Engineer: The surface this antibody Fv covers is made of two loops and their adjoining helices on an HTH luxR-type domain-containing protein from Sphingobacterium.

The target is: MLLNSDFEDIKMQIQKLHPDFFKRLSDKAIQKLTLLDQKYCTYLYLKMTTKQIAQALHVEPQSVRMFKYRLKQKFGLDKEVDLEDFLTNIK

The starting antibody is: VH: EVKLVESGGDLVKPGGSLKLSCAASGFTFSESAMSWVRQTPDKRLEWVATILYLGSDTYYPDSVKGRFTISRDNAKNTLYLQMSSLKSEDTAMYYCARLGYGNRDRGNYWGQGTTVTVSS VL: DIELTQSPSSLTVTAGEKVTMSCKSSQSLLDPYDGISYVTWYQQKPGQPPKLLIYWTDERASGVPDRFTGSGSGRDFTLTISSVQAEDLAVYYCQNYLNQKITFGAGTKLELK

Predicted complex (target, then binder):
């Protein structure tokens, strides 16, 4: 169900529950977060699997894994940091 | 108010060693990537090192790689630069910096610097 | 390795004039992953550390007056001051972030007549 929703609708729902989520993401980043970066952060925050994200974005699962690696670089996270844990605990 | 205060700059002979410190306050140091940037006497700026917030990932330009080590103590809110095999080209004002883009505790901050002079 | 060439090395202008200074890269500064150029401009006044002016090519940092504008793409980047004021006397540095490395230009010194 969430995979078929317009991203703007999902974004609005997250902002209602967590009004500062996207601001906190932007504040934590050391590089610019594009719309696609925000989509990945959102899907990962919602606990979507690599396969689910790949299907939602019409990409290969390896592209999702590469994107997650790049996203960690944008947040300045050491290789050992779990991205999903970082996103879940973003304060 | 964010503060970055460097210390440990000194006059040293070529081949010598020196350890710089930077005391940080006013932002969440343990959630910030940190850098050292130096300014040589001719006013050129040169990036020296970056450390990610857990301290396990570090980056250096070739000019200092193998000679300089950046480290951090998140419990003490302190950044370090261990310099060895110092050369006259390392003479500079050394800045501790947080190279961010946000407001207040997520922003771009530089200390006032500490001077290292490498001379016979 | 990336080299940044700033020109001119110095400028002398009258208050109120428009100033344009250049930062040219030896390679394209386009991040191949997101298509963004991570070019930063700093202002440094005598006796002070550098101060962030512009980031990500064209974004003004908090508190930076509207007269400062960043622009550019690829290898060619520009800082423009639309009407120079007395407090703008400084050296201006471009800086690039790409592939976890940081490079600075040599600076453009702005002097007022």
């Amino acid at each position: 169900m969430l995979l078929n929703s317009d991203f703007e609708d999902i974004k609005m729902q997250i902002q209602k529950l967590h009004p500062d989520f996207f601001k906190r993401l932007s504040d934590k980043a050391i590089q610019k977060l594009t719309l696609l970066d925000q989509k990945y952060c959102t899907y990962l925050y919602l606990k979507m699997t690599t396969k689910q994200i790949a299907q939602a974005l019409h990409v290969e699962p390896q592209s999702v894994r590469m994107f997650k690696y790049r996203l960690k670089q944008k947040f300045g996270l050491d290789k050992e940091v779990d991205l999903e844990d970082f996103l879940t605990n973003i304060k | 108010e964010v503060k970055l205060v460097e210390s440990g700059g000194d006059l040293v002979k070529p081949g010598g060693s020196l350890k710089l410190s930077c005391a940080a306050s006013g932002f969440t140091f343990s959630e910030s990537a940190m850098s050292w940037v130096r300014q040589t006497p001719d006013k050129r700026l040169e990036w020296v090192a970056t450390i990610l917030y857990l301290g396990s990932d570090t980056y250096y330009p070739d000019s200092v790689k193998g000679r300089f080590t950046i480290s951090r103590d998140n419990a003490k809110n302190t950044l370090y630069l261990q310099m060895s095999s110092l050369k006259s080209e390392d003479t500079a004002m050394y800045y501790c910096a947080r190279l961010g883009y946000g407001n207040r505790d997520r922003g771009n901050y530089w200390g006032q610097g500490t001077t290292v002079t490498v001379s016979s | 390795d990336i080299e940044l060439t700033q020109s001119p090395s110095s400028l002398t202008v009258t208050a109120g004039e428009k100033v344009t200074m250049s930062c040219k890269s030896s390679q394209s500064l386009l991040d191949p992953y997101d298509g963004i150029s991570y070019v930063t401009w700093y202002q440094q006044k005598p006796g002070q550390p550098p101060k962030l002016l512009i980031y990500w090519t064209d974004e003004r940092a908090s508190g930076v007056p509207d007269r400062f504008t960043g622009s550019g793409s690829g290898r060619d980047f520009t800082l423009t001051i639309s009407s120079v004021q007395a407090e703008d006397l400084a050296v201006y540095y471009c800086q690039n972030y790409l592939n976890q490395k940081i490079t600075f230009g040599a600076g453009t010194k702005l002097e007022l007549k």

Analyst: The structures and every shift in binding described here are computed, with no measurement to confirm them. Numbering runs sequentially along each chain, without an antibody scheme. Antibody residues are marked heavy or light, and the rest belong to the target.

Engineer: What does light Asn99Asp do in CDR-L3?

Analyst: Predicted binding is about the same, so the parent sequence stays. Neither residue has a lasting contact with the target, which probably leaves the added charge without a partner. Elsewhere, light Tyr33 loses contact with Phe67.

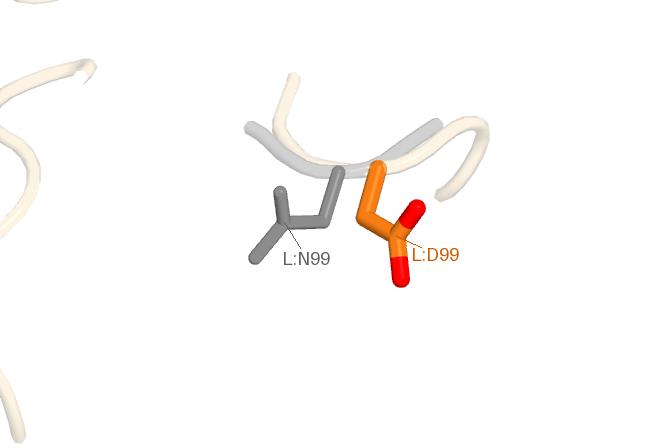
Light Asn99Asp is shown with the old side chain gray and the new one orange, with no target residue (blue in other close-ups) near enough to draw. Here and below, any dashes link polar atoms that lie close in one sampled model; the text goes by what most predictions agree on, which may be fewer bonds.

Engineer: And light Asp34Gln/Ile36Phe, in CDR-L1?

Analyst: That mutant is expected to be a far weaker binder. In the parent, light Asp34 forms salt bridges with Arg70 and Lys74, while light Ile36 rests against Lys32. The mutant cannot be placed reliably on the target, so lost charge and added bulk are only possible explanations.

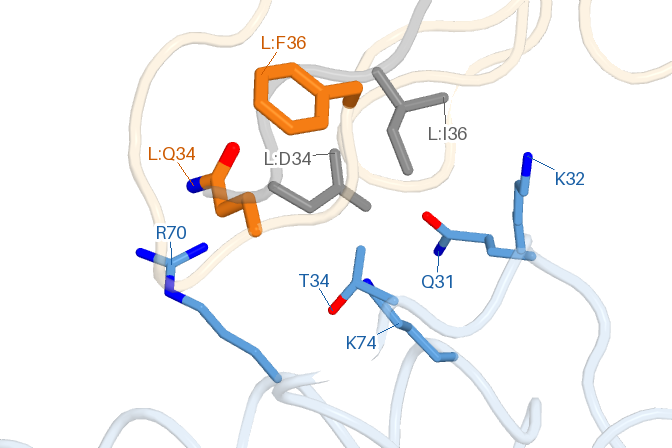
Light Asp34Gln/Ile36Phe is shown with target Lys32, Arg70 and Lys74.

Engineer: What about heavy Leu52Tyr, in CDR-H2?

Analyst: It is expected to be a stronger binder and becomes the parent sequence. Leucine touches Gly76 and Asp78. Tyrosine keeps both, reaches Leu77 and hydrogen-bonds to Gln73, so its longer, polar-tipped side chain seems to suit this junction of helix and loop. Hydrogen bonds also appear from heavy Tyr53 to Gly76, heavy Gly55 to Asp78, and light Gln100 to Gln73.

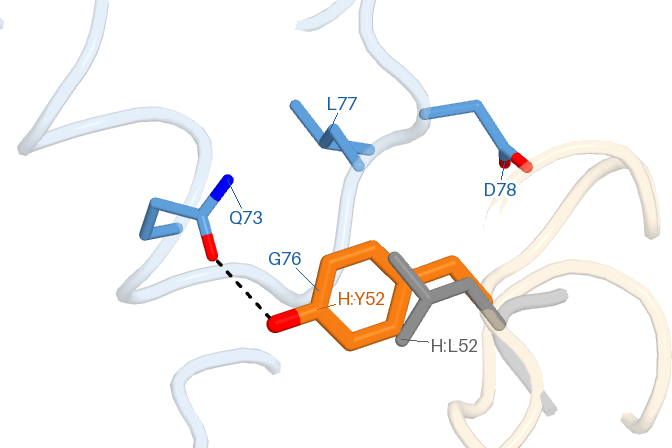
Heavy Leu52Tyr is shown with target Gln73, Gly76, Leu77 and Asp78.

Engineer: How does heavy Tyr53Arg fare next door?

Analyst: It is expected to be a comparable binder and is not kept. Arginine gives up tyrosine's contacts with Phe75 and Gly76, but retains Leu77 and the backbone bond to Asp78, and adds Phe86. Its long hydrocarbon stem may partly substitute for the ring.

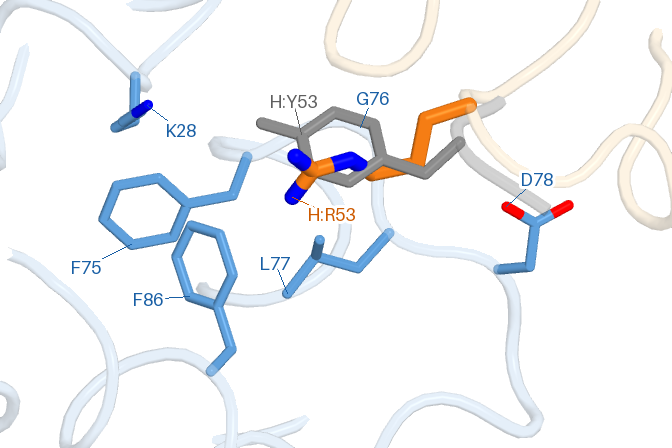
Heavy Tyr53Arg appears among target Phe75, Gly76, Leu77, Asp78 and Phe86.

Engineer: What comes of heavy Asp57Lys/Tyr101Glu, spanning CDR-H2 and CDR-H3?

Analyst: A weaker binder is expected. Lysine removes the like-charge pairing with Asp78 and Glu80, but sacrifices aspartate's salt bridge to Lys79 and hydrogen bond to that residue's backbone. The glutamate still touches Ile30 and adds Gln31. Losing Lys79 may be the cost, though the two changes cannot be separated.

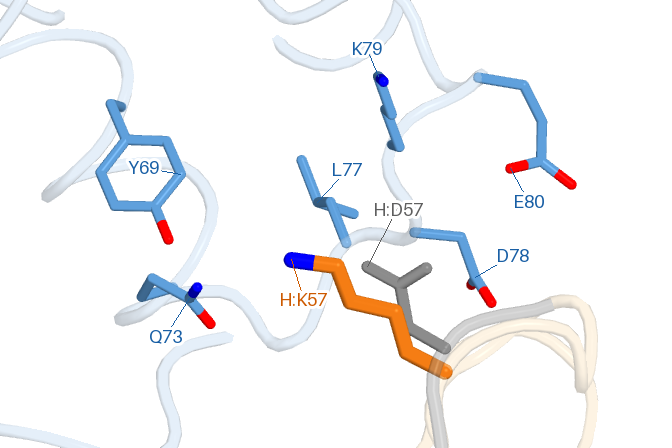
Heavy Asp57Lys is shown near target Asp78, Lys79 and Glu80.

Engineer: And light Tyr38His, in CDR-L1?

Analyst: This one is expected to be a much weaker binder. Tyrosine lies against Gln31 and Lys32 and hydrogen-bonds to the Lys32 backbone. Histidine keeps only Gln31, suggesting that the smaller, more polar ring covers this loop poorly.

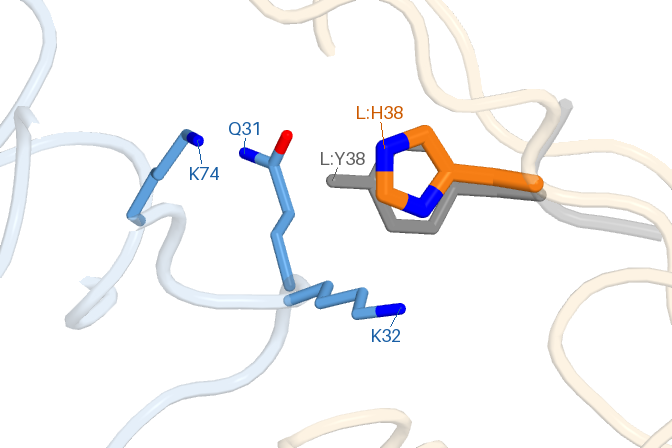
Light Tyr38His appears with target Gln31, Lys32 and Lys74.

Engineer: What happens with heavy Tyr53Trp/Gly100Asn?

Analyst: The mutant is expected to be a stronger binder, and both changes enter the parent sequence. Tryptophan preserves tyrosine's hydrogen bonds and spreads its packing from Gly76 and Leu77 to Lys28, Phe75 and Phe86. In CDR-H3, asparagine meets Ala29 and Ile30, where glycine has no stable contact. Nearby, heavy Tyr101 trades packing against Ile30 for a backbone bond, and heavy Asn103 engages Ser26 and Asp27. Both larger side chains plausibly fill unused space, but neither earns the credit alone.

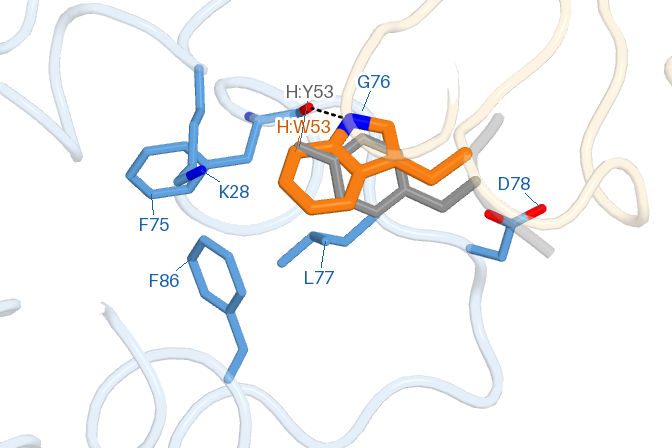
Heavy Tyr53Trp is shown among target Lys28, Phe75, Leu77 and Phe86.

Engineer: How about light Tyr38Glu?

Analyst: It is expected to be a weaker binder. In this parent, the tyrosine covers Gln31 and Lys32 and hydrogen-bonds to Lys74. Glutamate only grazes the first two and forms no salt bridge. Apparently a negative charge cannot replace the packing, even with lysines nearby.

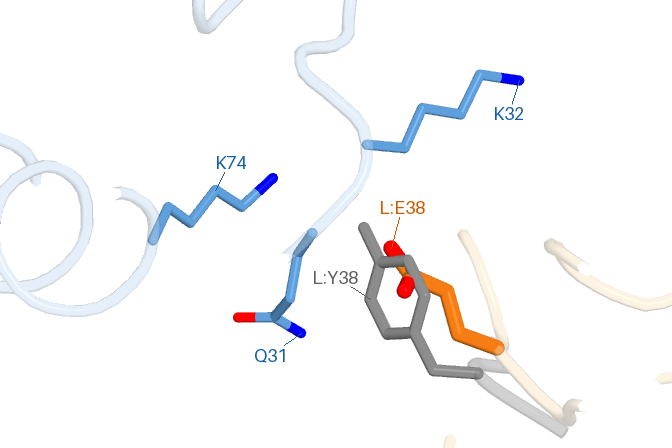
Light Tyr38Glu is drawn beside target Gln31, Lys32 and Lys74.

Engineer: What does heavy Gly102Leu do in CDR-H3?

Analyst: Expected binding hardly moves, and the parent sequence stands. Glycine's backbone bond to Ala29 disappears, and leucine finds no steady partner. Backbone bonds to Ile30 and Ser26 also go, but heavy Tyr101 now lies against Lys28, Ala29 and Ile30, which may compensate.

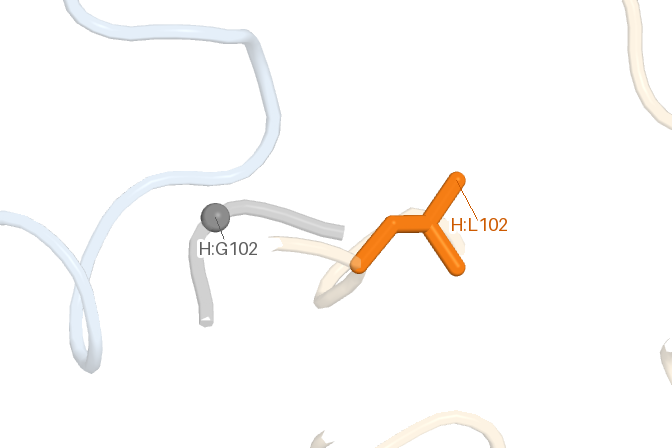
Heavy Gly102Leu is shown with the old binder overlaid on the new pose and no target residue close enough to draw.

Engineer: And heavy Tyr52Pro/Asp57Phe?

Analyst: A far weaker binder is expected. Proline keeps only Gly76 of tyrosine's partners, and phenylalanine loses aspartate's hold on Asp78 and Lys79. Heavy Trp53 also loses its backbone bonds to Gly76 and Asp78, so the pair seems to disturb the fit of CDR-H2 more widely.

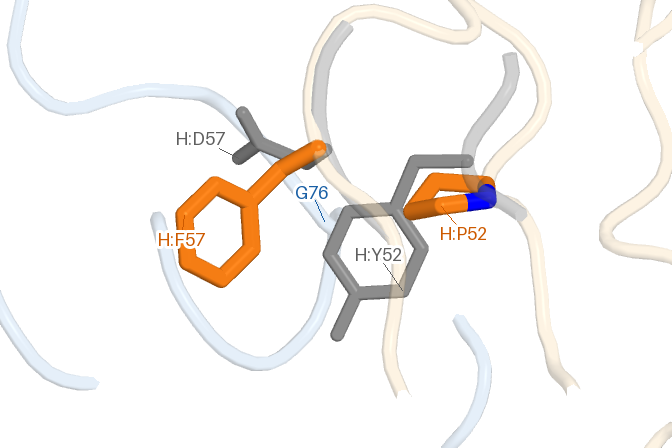
Heavy Tyr52Pro/Asp57Phe appears with target Gly76, the old binder overlaid on the new pose.

Engineer: What about heavy Trp53Pro/Gly102Pro?

Analyst: This mutant is expected to be a weaker binder. Tryptophan's broad contact shrinks to a brush with Gly76 and Asp78, heavy position 102 loses its bond to Ala29, and heavy Tyr52 lets go of Gln73. Proline lacks a backbone hydrogen-bond donor and restricts loop shape, which could matter at either site.

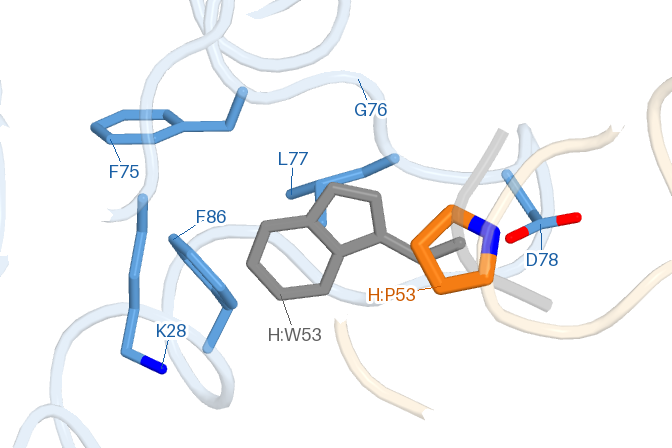
Heavy Trp53Pro is shown with target Phe75, Gly76, Asp78 and Phe86.

Engineer: How does heavy Gly55Lys/light Tyr33Phe turn out?

Analyst: It is expected to be a much weaker binder. In the parent, heavy Gly55 bonds to Asp78 through its backbone, and light Tyr33 leans on Met66 and Arg70. No trustworthy bound arrangement emerges for the mutant, so contacts cannot show which change is responsible.

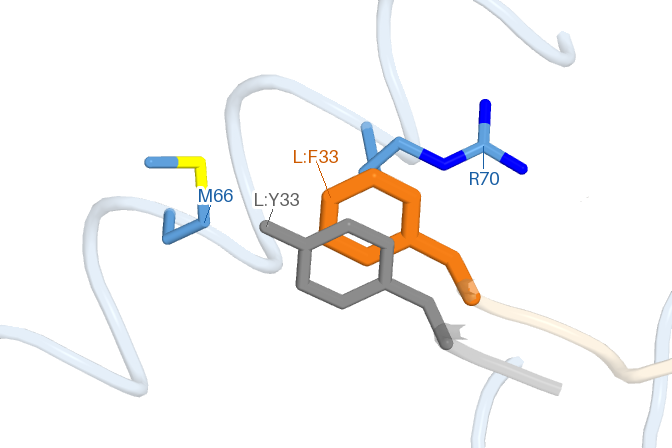
Light Tyr33Phe appears beside target Met66 and Arg70.

Engineer: And light Tyr38Leu?

Analyst: A similar binder is expected, so tyrosine stays. Leucine lacks the hydrogen bond to Lys74 but still covers both Gln31 and Lys32. Taken with histidine and glutamate, this suggests that nonpolar packing against both residues matters more here than aromaticity or a hydroxyl.

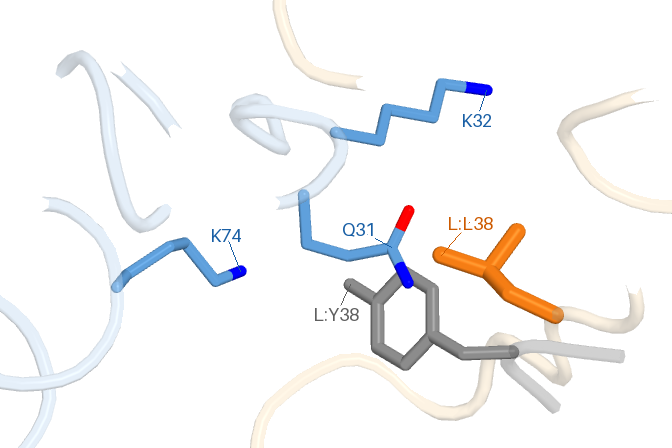
Light Tyr38Leu is shown with target Gln31, Lys32 and Lys74.

Engineer: What does heavy Asp57Tyr give?

Analyst: It is expected to be a far weaker binder. Tyrosine keeps the backbone bond to Asp78 and touches Asp78 and Lys79, but the hydrogen bond to the Lys79 backbone is gone, and heavy Tyr52 loses contact with Asp78. Every replacement tried here lacks that Lys79 bond, which may explain why aspartate is favored despite its acidic neighbors.

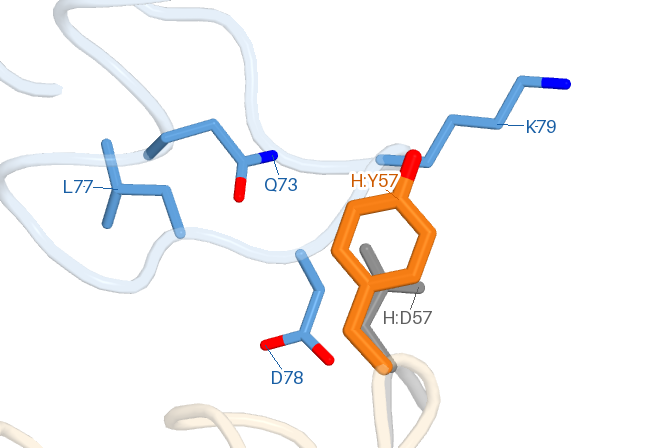
Heavy Asp57Tyr is drawn with target Gln73, Leu77, Asp78 and Lys79.

Engineer: How about light Tyr33Met?

Analyst: Predicted binding is essentially level, and the change is not adopted. Methionine keeps Arg70 and exchanges Met66 for Phe67, so tyrosine's ring and hydroxyl seem dispensable. That casts suspicion on heavy Gly55Lys in the earlier pair, without proving it responsible.

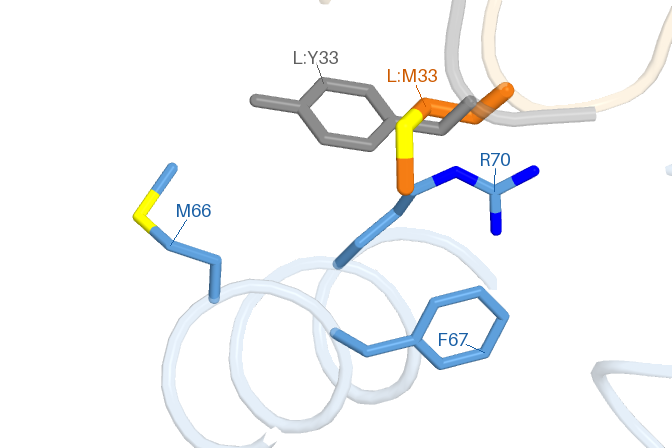
Light Tyr33Met appears with target Met66, Phe67 and Arg70.

Engineer: And heavy Ser56Thr/light Tyr97His?

Analyst: The mutant is expected to be about as strong a binder as the parent sequence, which stays. Threonine retains a hydroxyl and serine's hydrogen bonds to Asp78 and Glu80, while adding packing against Glu80. In CDR-L3, histidine holds Ile30 but drops Gln31. The effects may be small or may cancel.

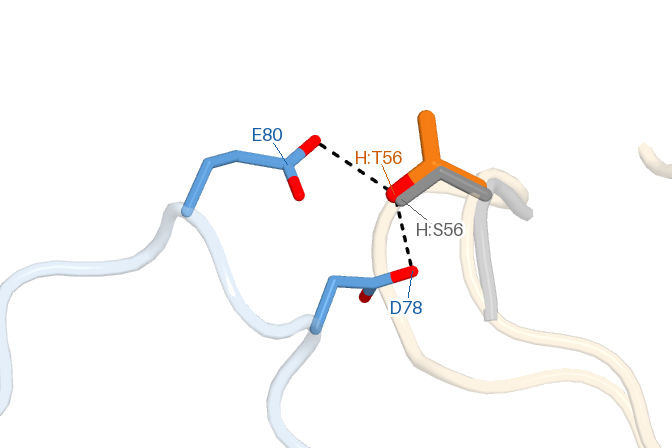
Heavy Ser56Thr is shown with target Asp78 and Glu80.

Engineer: Which design comes out best overall?

Analyst: The one carrying heavy Leu52Tyr/Tyr53Trp/Gly100Asn. It is expected to be a far stronger binder than the starting antibody, and its interface is modelled with confidence.

Its sequence is: VH: EVKLVESGGDLVKPGGSLKLSCAASGFTFSESAMSWVRQTPDKRLEWVATIYWLGSDTYYPDSVKGRFTISRDNAKNTLYLQMSSLKSEDTAMYYCARLNYGNRDRGNYWGQGTTVTVSS VL: DIELTQSPSSLTVTAGEKVTMSCKSSQSLLDPYDGISYVTWYQQKPGQPPKLLIYWTDERASGVPDRFTGSGSGRDFTLTISSVQAEDLAVYYCQNYLNQKITFGAGTKLELK

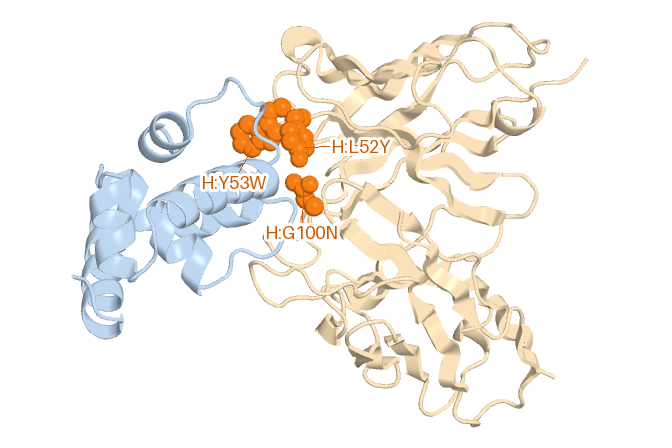
The final complex shows the target in pale blue and the binder in pale orange, with heavy Leu52Tyr/Tyr53Trp/Gly100Asn as orange spheres.

Engineer: So what does this target want from a binder?

Analyst: The predictions favor a CDR-H2 fitted closely to the loop from Gly76 to Val81, with backbone hydrogen bonds converging on Asp78. That means tyrosine at heavy 52 to reach Gln73, a large side chain at heavy 53, a small hydroxyl residue at heavy 56, and aspartate at heavy 57 to hold the Lys79 backbone. Tryptophan at heavy 53 is favored together with asparagine at heavy 100, which meets Ala29 and Ile30. Light 38 is best served by tyrosine or leucine against Gln31 and Lys32, while light 33, light 99 and heavy 102 allow some variation.

They argue against histidine or glutamate at light 38 and tyrosine at heavy 57. On the less certain evidence of paired changes, they also discourage proline at heavy 52 or 53, lysine or phenylalanine at heavy 57, and replacing heavy Gly55, light Ile36 or the acidic light Asp34 that faces Lys74.